# Reading a nanobody interface, edit by edit

The target, an N-terminal phage integrase SAM-like domain-containing protein from Bacillota: MTFADFIQLYMKDFEERVKPSTKANKVHPIELKIILFFGKKVLEGIKPTDVHKWQNELKNYRNKNSEGYSETYLRSINNQLTAIFNYAVKYYGLKENPCHKAGTSL

The starting binder, a nanobody: QVQLQESGGGLVQPGGSLRLSCAASGDTSGILVQGWYRQSPGKQRELVATIIIGGLTHHVYSVKGRFTISRENAKNAWYLQMNSLKPEDTGVYYCHAAESITTDSWGQGTQVTVSS

Modelled complex:
Amino acid sequence: MTFADFIQLYMKDFEERVKPSTKANKVHPIELKIILFFGKKVLEGIKPTDVHKWQNELKNYRNKNSEGYSETYLRSINNQLTAIFNYAVKYYGLKENPCHKAGTSL
Amino acid sequence: QVQLQESGGGLVQPGGSLRLSCAASGDTSGILVQGWYRQSPGKQRELVATIIIGGLTHHVYSVKGRFTISRENAKNAWYLQMNSLKPEDTGVYYCHAAESITTDSWGQGTQVTVSS
């Protein structure tokens, strides 16, 4: 299954476990950056090098006004990706979390 | 490769409603995220709502409960139902489609004006 297919399962399960306010504040902006990079990739084929490339692309991103993401936001989005893969390991049979060997984005 | 066209903007009184439509053409098969953004006078373009592949939606706090994003995949279209409109909702609304962080498309924008 692709990462996009998995995210549908993750978000359904996550919504059943958390209050709406936590979901609204923590999950959705992070999902856009995650799904846009990993969405078409096969879940079990995602490697630590893919995670590292994703981290670097986010760190180097600039909008039309030359503004990048804050360090707090980059840290939050990296933590969310880690949590998504931990969930896949725990409940959906993924062998290992690729974030564990990719290092920190900051 | 993807072209987007908004419609449905206009002038409305506070408390009124509008429905925005975005029609996509070209090769839409790679789109993972569809959305609506707005730009108020003197401000940066800001996210309003998104819908991702698989149907999960997100609305920013300021519009939650008043605006609803929806999608018709068979028509390559998505919509923004805007209820209980306020003067601060005034701005140019853009539809957006993204295949990746670096590959996305924007519409031309449609004006929404909320005033007495």

The site is largely helical. The binder's CDR1 lies against target Leu32, Leu36 and Lys40, CDR2 meets Met11, His28 and Leu32, and CDR3 reaches Leu36. Numbering is sequential along each chain, not an antibody scheme.

All structures and outcomes here come from computation, not experiment. Each mutant is built on and compared with the parent, the best design so far.

## 1. CDR3 positions 99, 101 and 102

Does p.Glu99Tyr + p.Ile101Leu + p.Thr102Ser reduce the binder's hold on the target?

Prediction: No, the hold becomes firmer, and this mutant becomes the parent. Ile101 only grazed the target, whereas Leu101 nestles against target Lys33, Leu36, Phe37, Glu57 and Leu58. Position 99 still just brushes Leu36, and 102 makes no lasting contact. Leucine's fit is the likeliest cause, though the edits are not separated.

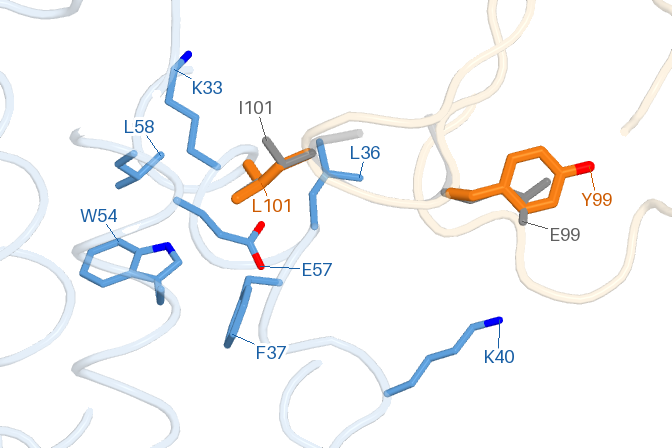
Binder p.Ile101Leu and p.Glu99Tyr near target Leu36, Phe37 and Leu58, with old side chains gray, new ones orange and target residues blue. Each close-up shows one of several predicted models, with close polar atoms joined by dashes; some don't hold up in repeat predictions, and the text doesn't count them.

## 2. CDR1 position 33 and CDR3 position 101

Weaker or stronger: the binder with p.Val33Phe + p.Leu101Val?

Prediction: Much weaker, with no reliable binding arrangement. Phenylalanine may crowd target Leu32 and Leu36, where Val33 sat, or valine may fall short of the patch Leu101 filled.

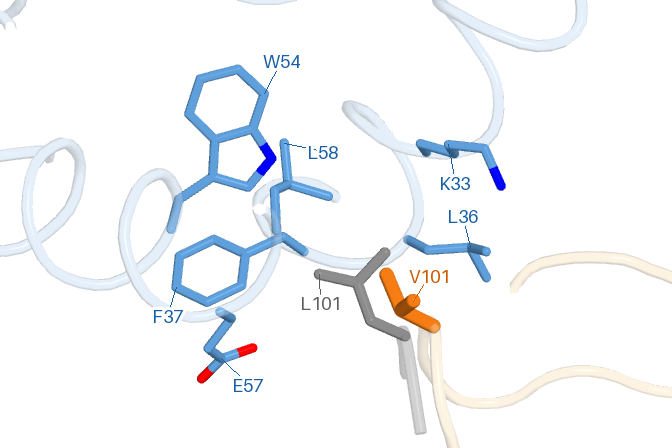
Binder p.Leu101Val beside target Lys33, Leu36, Phe37 and Leu58.

## 3. CDR3 position 101

If we swap in p.Leu101Lys, does the binder hold on any differently?

Prediction: Yes, it loses hold. Lys101 gains a salt bridge to target Glu57 and a backbone hydrogen bond with Leu36, but gives up packing against Lys33, Phe37 and Leu58, and the binder shifts. The charge pair apparently cannot repay the lost hydrophobic contact.

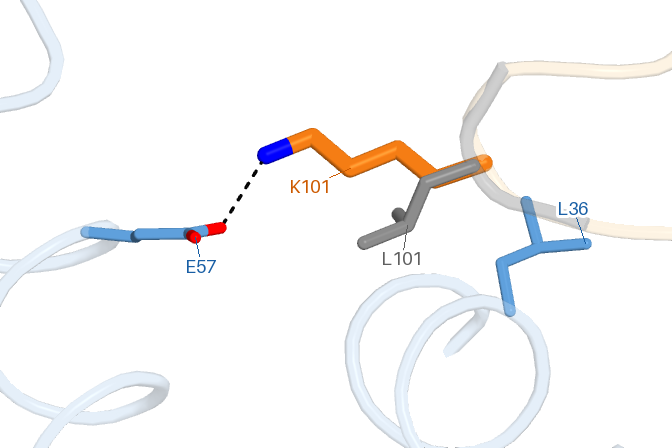
Binder p.Leu101Lys with target Leu36 and Glu57, the old binder laid onto the new pose.

## 4. CDR2 positions 56 and 58

Does p.Leu56Tyr + p.His58Ser loosen the binder's grip?

Prediction: No, it tightens, giving a new parent. Tyr56 keeps leucine's contacts with target Gln8 and Met11, adds packing against Lys12 and Glu15, and hydrogen-bonds to Glu15. A ring with a polar tip seems suited to this partly charged helix face. Ser58, like histidine, touches target His28.

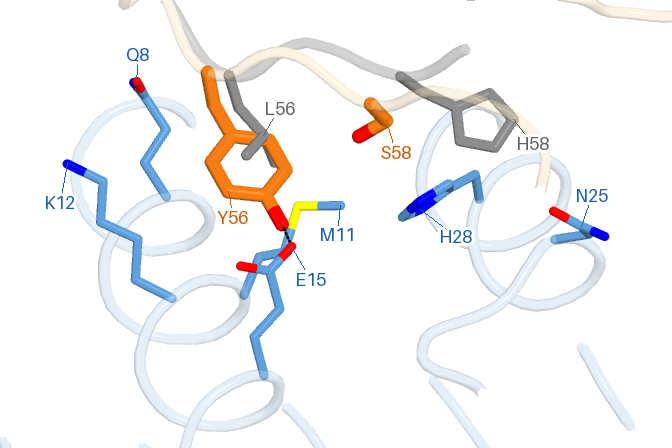
Binder p.Leu56Tyr and p.His58Ser near target Gln8, Met11, Glu15 and His28.

## 5. CDR2 positions 52 and 55, CDR3 position 98

Weaker or stronger with p.Ile52Met + p.Gly55Tyr + p.Ala98Val?

Prediction: Far weaker, and the complex cannot be modelled convincingly. In the parent, Ile52 rests on target Gln8 and Ile35, Gly55 skims Gln8, and Ala98 meets Leu36. Longer or bulkier replacements may not fit, but no single edit can be blamed.

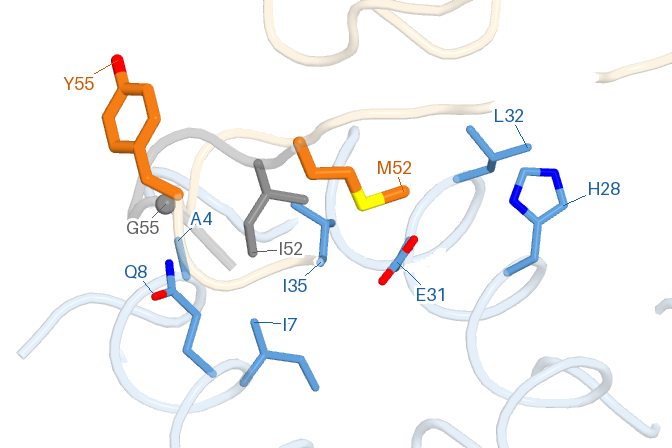
Binder p.Ile52Met and p.Gly55Tyr near target Gln8, Leu32 and Ile35.

## 6. CDR2 position 58

Does swapping in p.Ser58His change the hold?

Prediction: Yes, it holds on better and becomes the parent. Both residues touch target His28, but with histidine back, the binder's framework Tyr61 also settles against target Pro20 and Ser21. The larger ring perhaps seats this edge better. The reversal also points to Tyr56 as the source of mutant 4's gain.

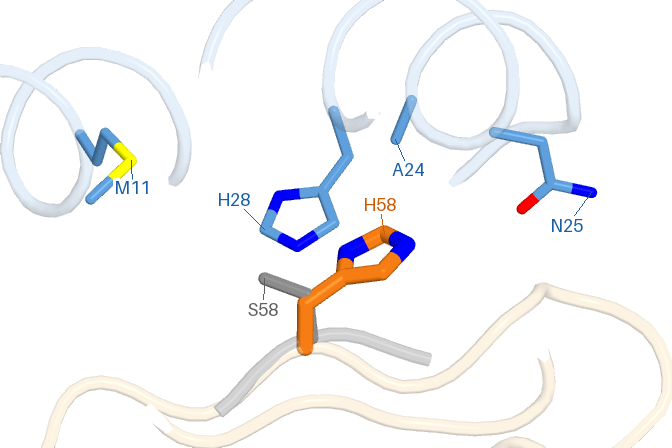
Binder p.Ser58His beside target Ala24, Asn25 and His28.

## 7. CDR1 positions 30 and 32, CDR2 position 55

Is the hold reduced by p.Gly30Tyr + p.Leu32Val + p.Gly55Ser?

Prediction: Yes, greatly. Replacing the glycines costs their backbone hydrogen bonds, from 30 to target Lys40 and from 55 to Gln8. Val32 keeps target Leu36 and Lys40 and adds Ile35, but the binder shifts, and its Thr50 and Tyr56 each lose a hydrogen bond. Glycine may permit a closer approach, though the edits are entangled.

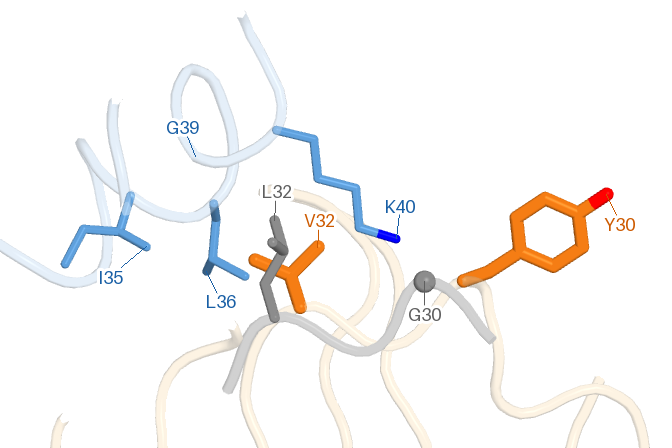
Binder p.Leu32Val and p.Gly30Tyr near target Ile35, Leu36 and Lys40.

## 8. CDR2 position 58

Weaker or stronger: the binder with p.His58Gln?

Prediction: Weaker. Gln58 leaves target His28 for Pro29 and a hydrogen bond to the Ile30 backbone. Binder Thr50 loses its hydrogen bond to His28, and Tyr56 and Val60 lose some packing. Staying on His28, as histidine and serine both do, seems worth more than the new bond.

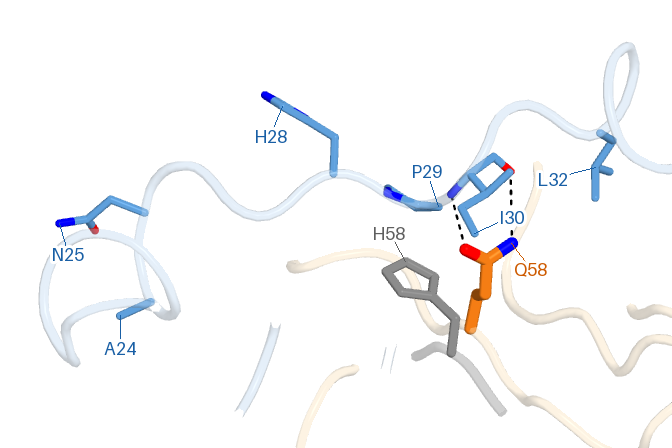
Binder p.His58Gln near target His28, Pro29 and Ile30.

## 9. CDR3 position 100

With p.Ser100Leu swapped in, does the binder hold on any differently?

Prediction: Yes, it loses hold badly, and no dependable pose emerges. Ser100 hardly touches target Leu36, so contacts do not explain this. Leucine might disturb the loop that presents Leu101.

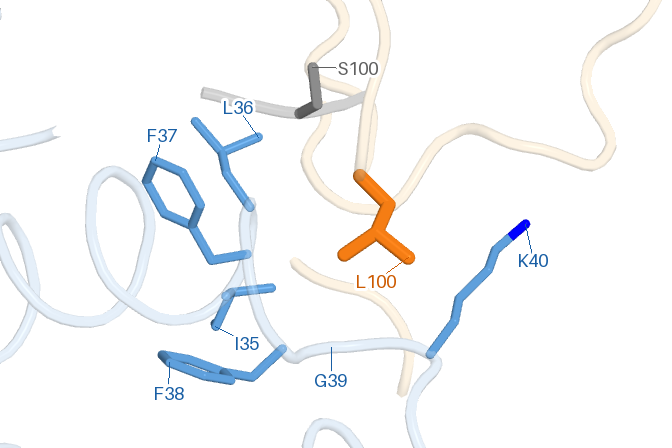
Binder p.Ser100Leu near target Leu36, Phe37 and Lys40.

## 10. Positions 33, 55 and 101 across the CDRs

Does p.Val33Phe + p.Gly55Ala + p.Leu101Ile weaken the hold?

Prediction: Yes, severely, leaving the binder's placement uncertain. The edits alter residues that meet target Leu32, Gln8 and Phe37, respectively. Phe33 has now appeared in two such collapses, making it suspect, but never alone.

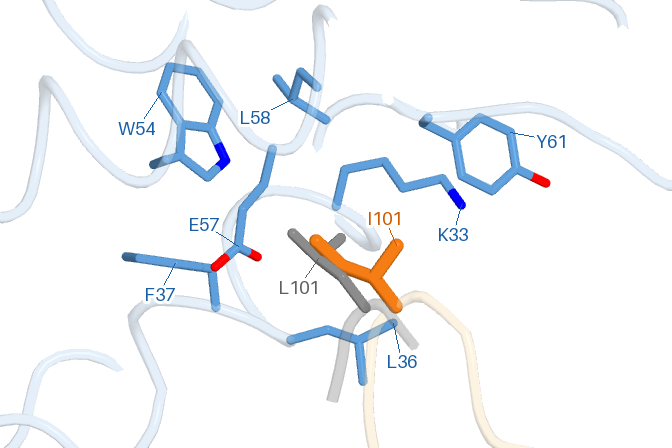
Binder p.Leu101Ile beside target Lys33, Leu36, Phe37 and Leu58.

## 11. CDR1 position 33

Weaker or stronger with p.Val33Ile?

Prediction: Neither, so the parent stays. Ile33 keeps target Leu32 and Leu36 and adds Ile35, while the binder's Val60 and Tyr61 lose some contacts. One extra carbon seems tolerated, without net benefit.

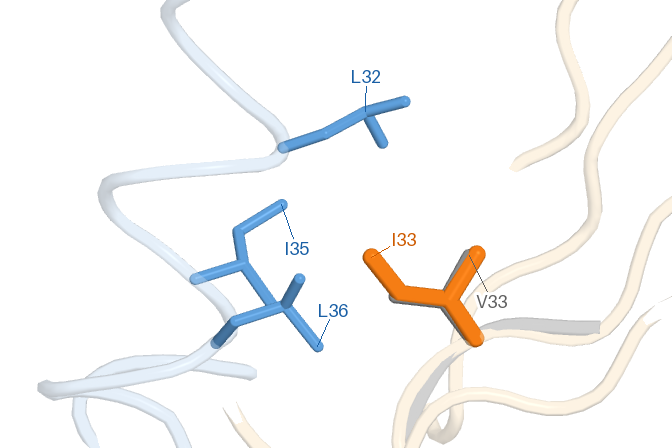
Binder p.Val33Ile against target Leu32, Ile35 and Leu36.

## 12. Positions 32, 56 and 100 across the CDRs

If we swap in p.Leu32Val + p.Tyr56Lys + p.Ser100Ile, does the hold change?

Prediction: Yes, it falls sharply, with no trustworthy model of the complex. Lysine could in principle pair with target Glu15, but it removes the ring and brings positive charge near Lys12. Shortening binder Leu32, which meets target Leu36 and Lys40, or enlarging Ser100 could equally be responsible.

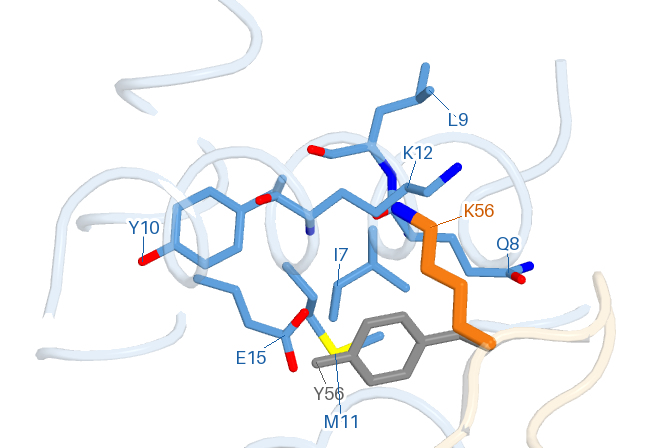
Binder p.Tyr56Lys near target Gln8, Lys12 and Glu15, the mutant laid onto the parent's pose.

## 13. CDR2 positions 52 and 58

Does p.Ile52Leu + p.His58Tyr lessen the binder's hold?

Prediction: Yes, the hold is reduced. Leu52 keeps target Ile35 but loses Gln8. Tyr58 moves from target His28 to Pro29, and binder Thr50 loses its hydrogen bond to His28. This echoes Gln58, although either edit may contribute.

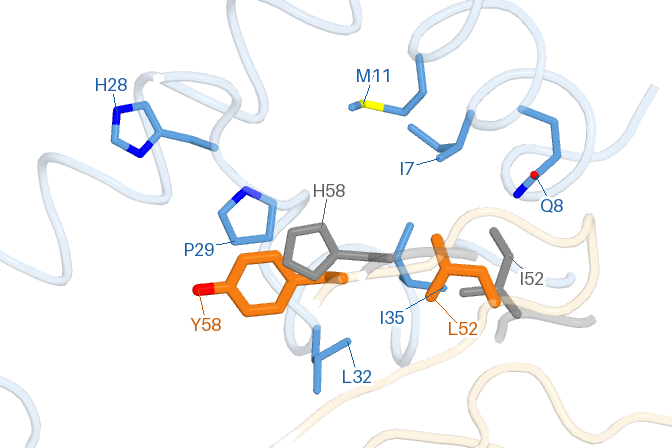
Binder p.Ile52Leu and p.His58Tyr near target Gln8, His28, Pro29 and Ile35.

## 14. CDR2 position 56

Weaker or stronger: the binder with p.Tyr56Ile?

Prediction: Much weaker. Ile56 touches target Ile7, Gln8 and Met11, but loses Lys12 and the hydrogen bonds to Glu15 and Gln8. Binder Ile52 and Gly55 also let go of Gln8. Leucine kept position 56's backbone bond, so isoleucine's branching near the backbone may compound the loss of the ring.

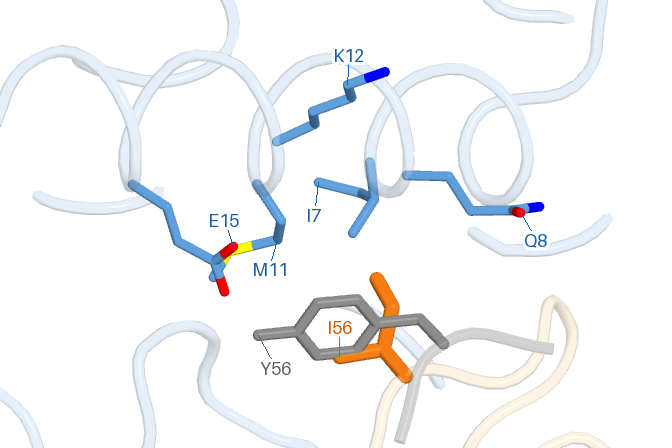
Binder p.Tyr56Ile beside target Ile7, Gln8, Met11 and Glu15.

## 15. CDR1 position 30 and CDR2 position 56

Does the binder hold on differently with p.Gly30Asn + p.Tyr56Asp?

Prediction: Yes, it loses much of its hold. Asn30 retains the backbone bond to target Lys40 and adds packing there. Asp56 forfeits tyrosine's contacts and sits near target Glu15 and Glu31, also negative. Lost packing and repulsion make it the likelier culprit.

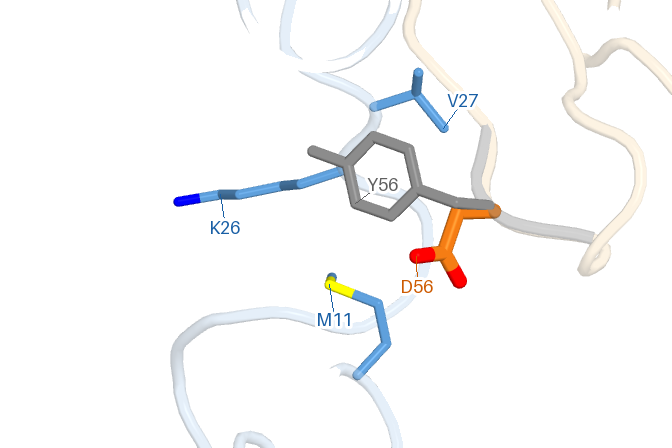
Binder p.Tyr56Asp with target Met11, Lys26 and Val27, the old binder laid onto the new pose.

## 16. CDR3 positions 99 to 101

Does p.Tyr99Glu + p.Ser100Thr + p.Leu101Ile reduce the hold?

Prediction: Yes, it does. Positions 99 and 100 still only skim target Leu36. Ile101 touches target Lys33 and Tyr61, abandoning Leu36, Phe37, Glu57 and Leu58. As in mutant 1, leucine's shape seems to matter, though it is not isolated.

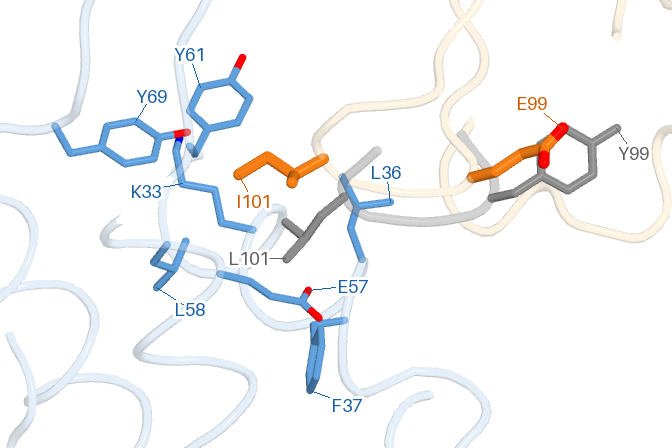
Binder p.Leu101Ile and p.Tyr99Glu near target Lys33, Leu36, Phe37 and Tyr61.

## What does this target want?

The best design is mutant 6, carrying p.Leu56Tyr + p.Glu99Tyr + p.Ile101Leu + p.Thr102Ser. It has a confidently modelled interface and is predicted to bind far better than the start.

Its sequence: QVQLQESGGGLVQPGGSLRLSCAASGDTSGILVQGWYRQSPGKQRELVATIIIGGYTHHVYSVKGRFTISRENAKNAWYLQMNSLKPEDTGVYYCHAAYSLSTDSWGQGTQVTVSS

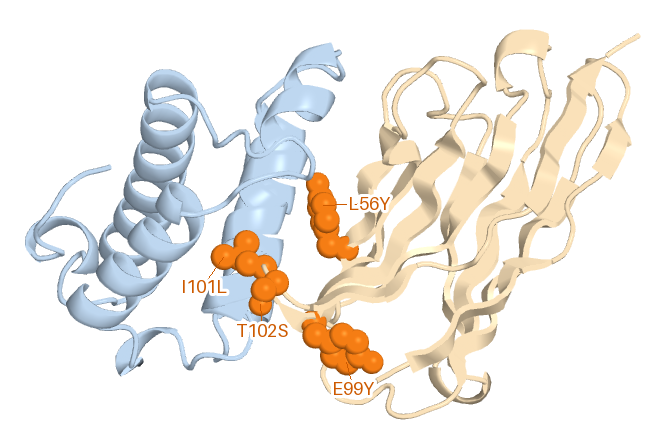
The final complex, target pale blue and binder pale orange, with side chains that differ from the start as orange spheres.

The predictions favor two anchors: leucine at binder 101, against target Leu36, Phe37 and Leu58, and tyrosine at 56, lying along target Gln8, Met11 and Lys12 and bonding to Glu15. They also favor histidine at 58, which joins Thr50 at target His28 while framework Val60 and Tyr61 extend the interface.

Between these, the models keep compact hydrophobic residues: the binder's Leu32, Ile52, Ala98, and valine or isoleucine at 33. Gly30 and Gly55 supply backbone hydrogen bonds, though neither was edited alone.

The predictions disfavor lysine at 101, isoleucine at 56, glutamine at 58 and leucine at 100. On the less certain evidence of combined edits, they also argue against charge at 56, bulk at 33 or 55, and valine or isoleucine at 101.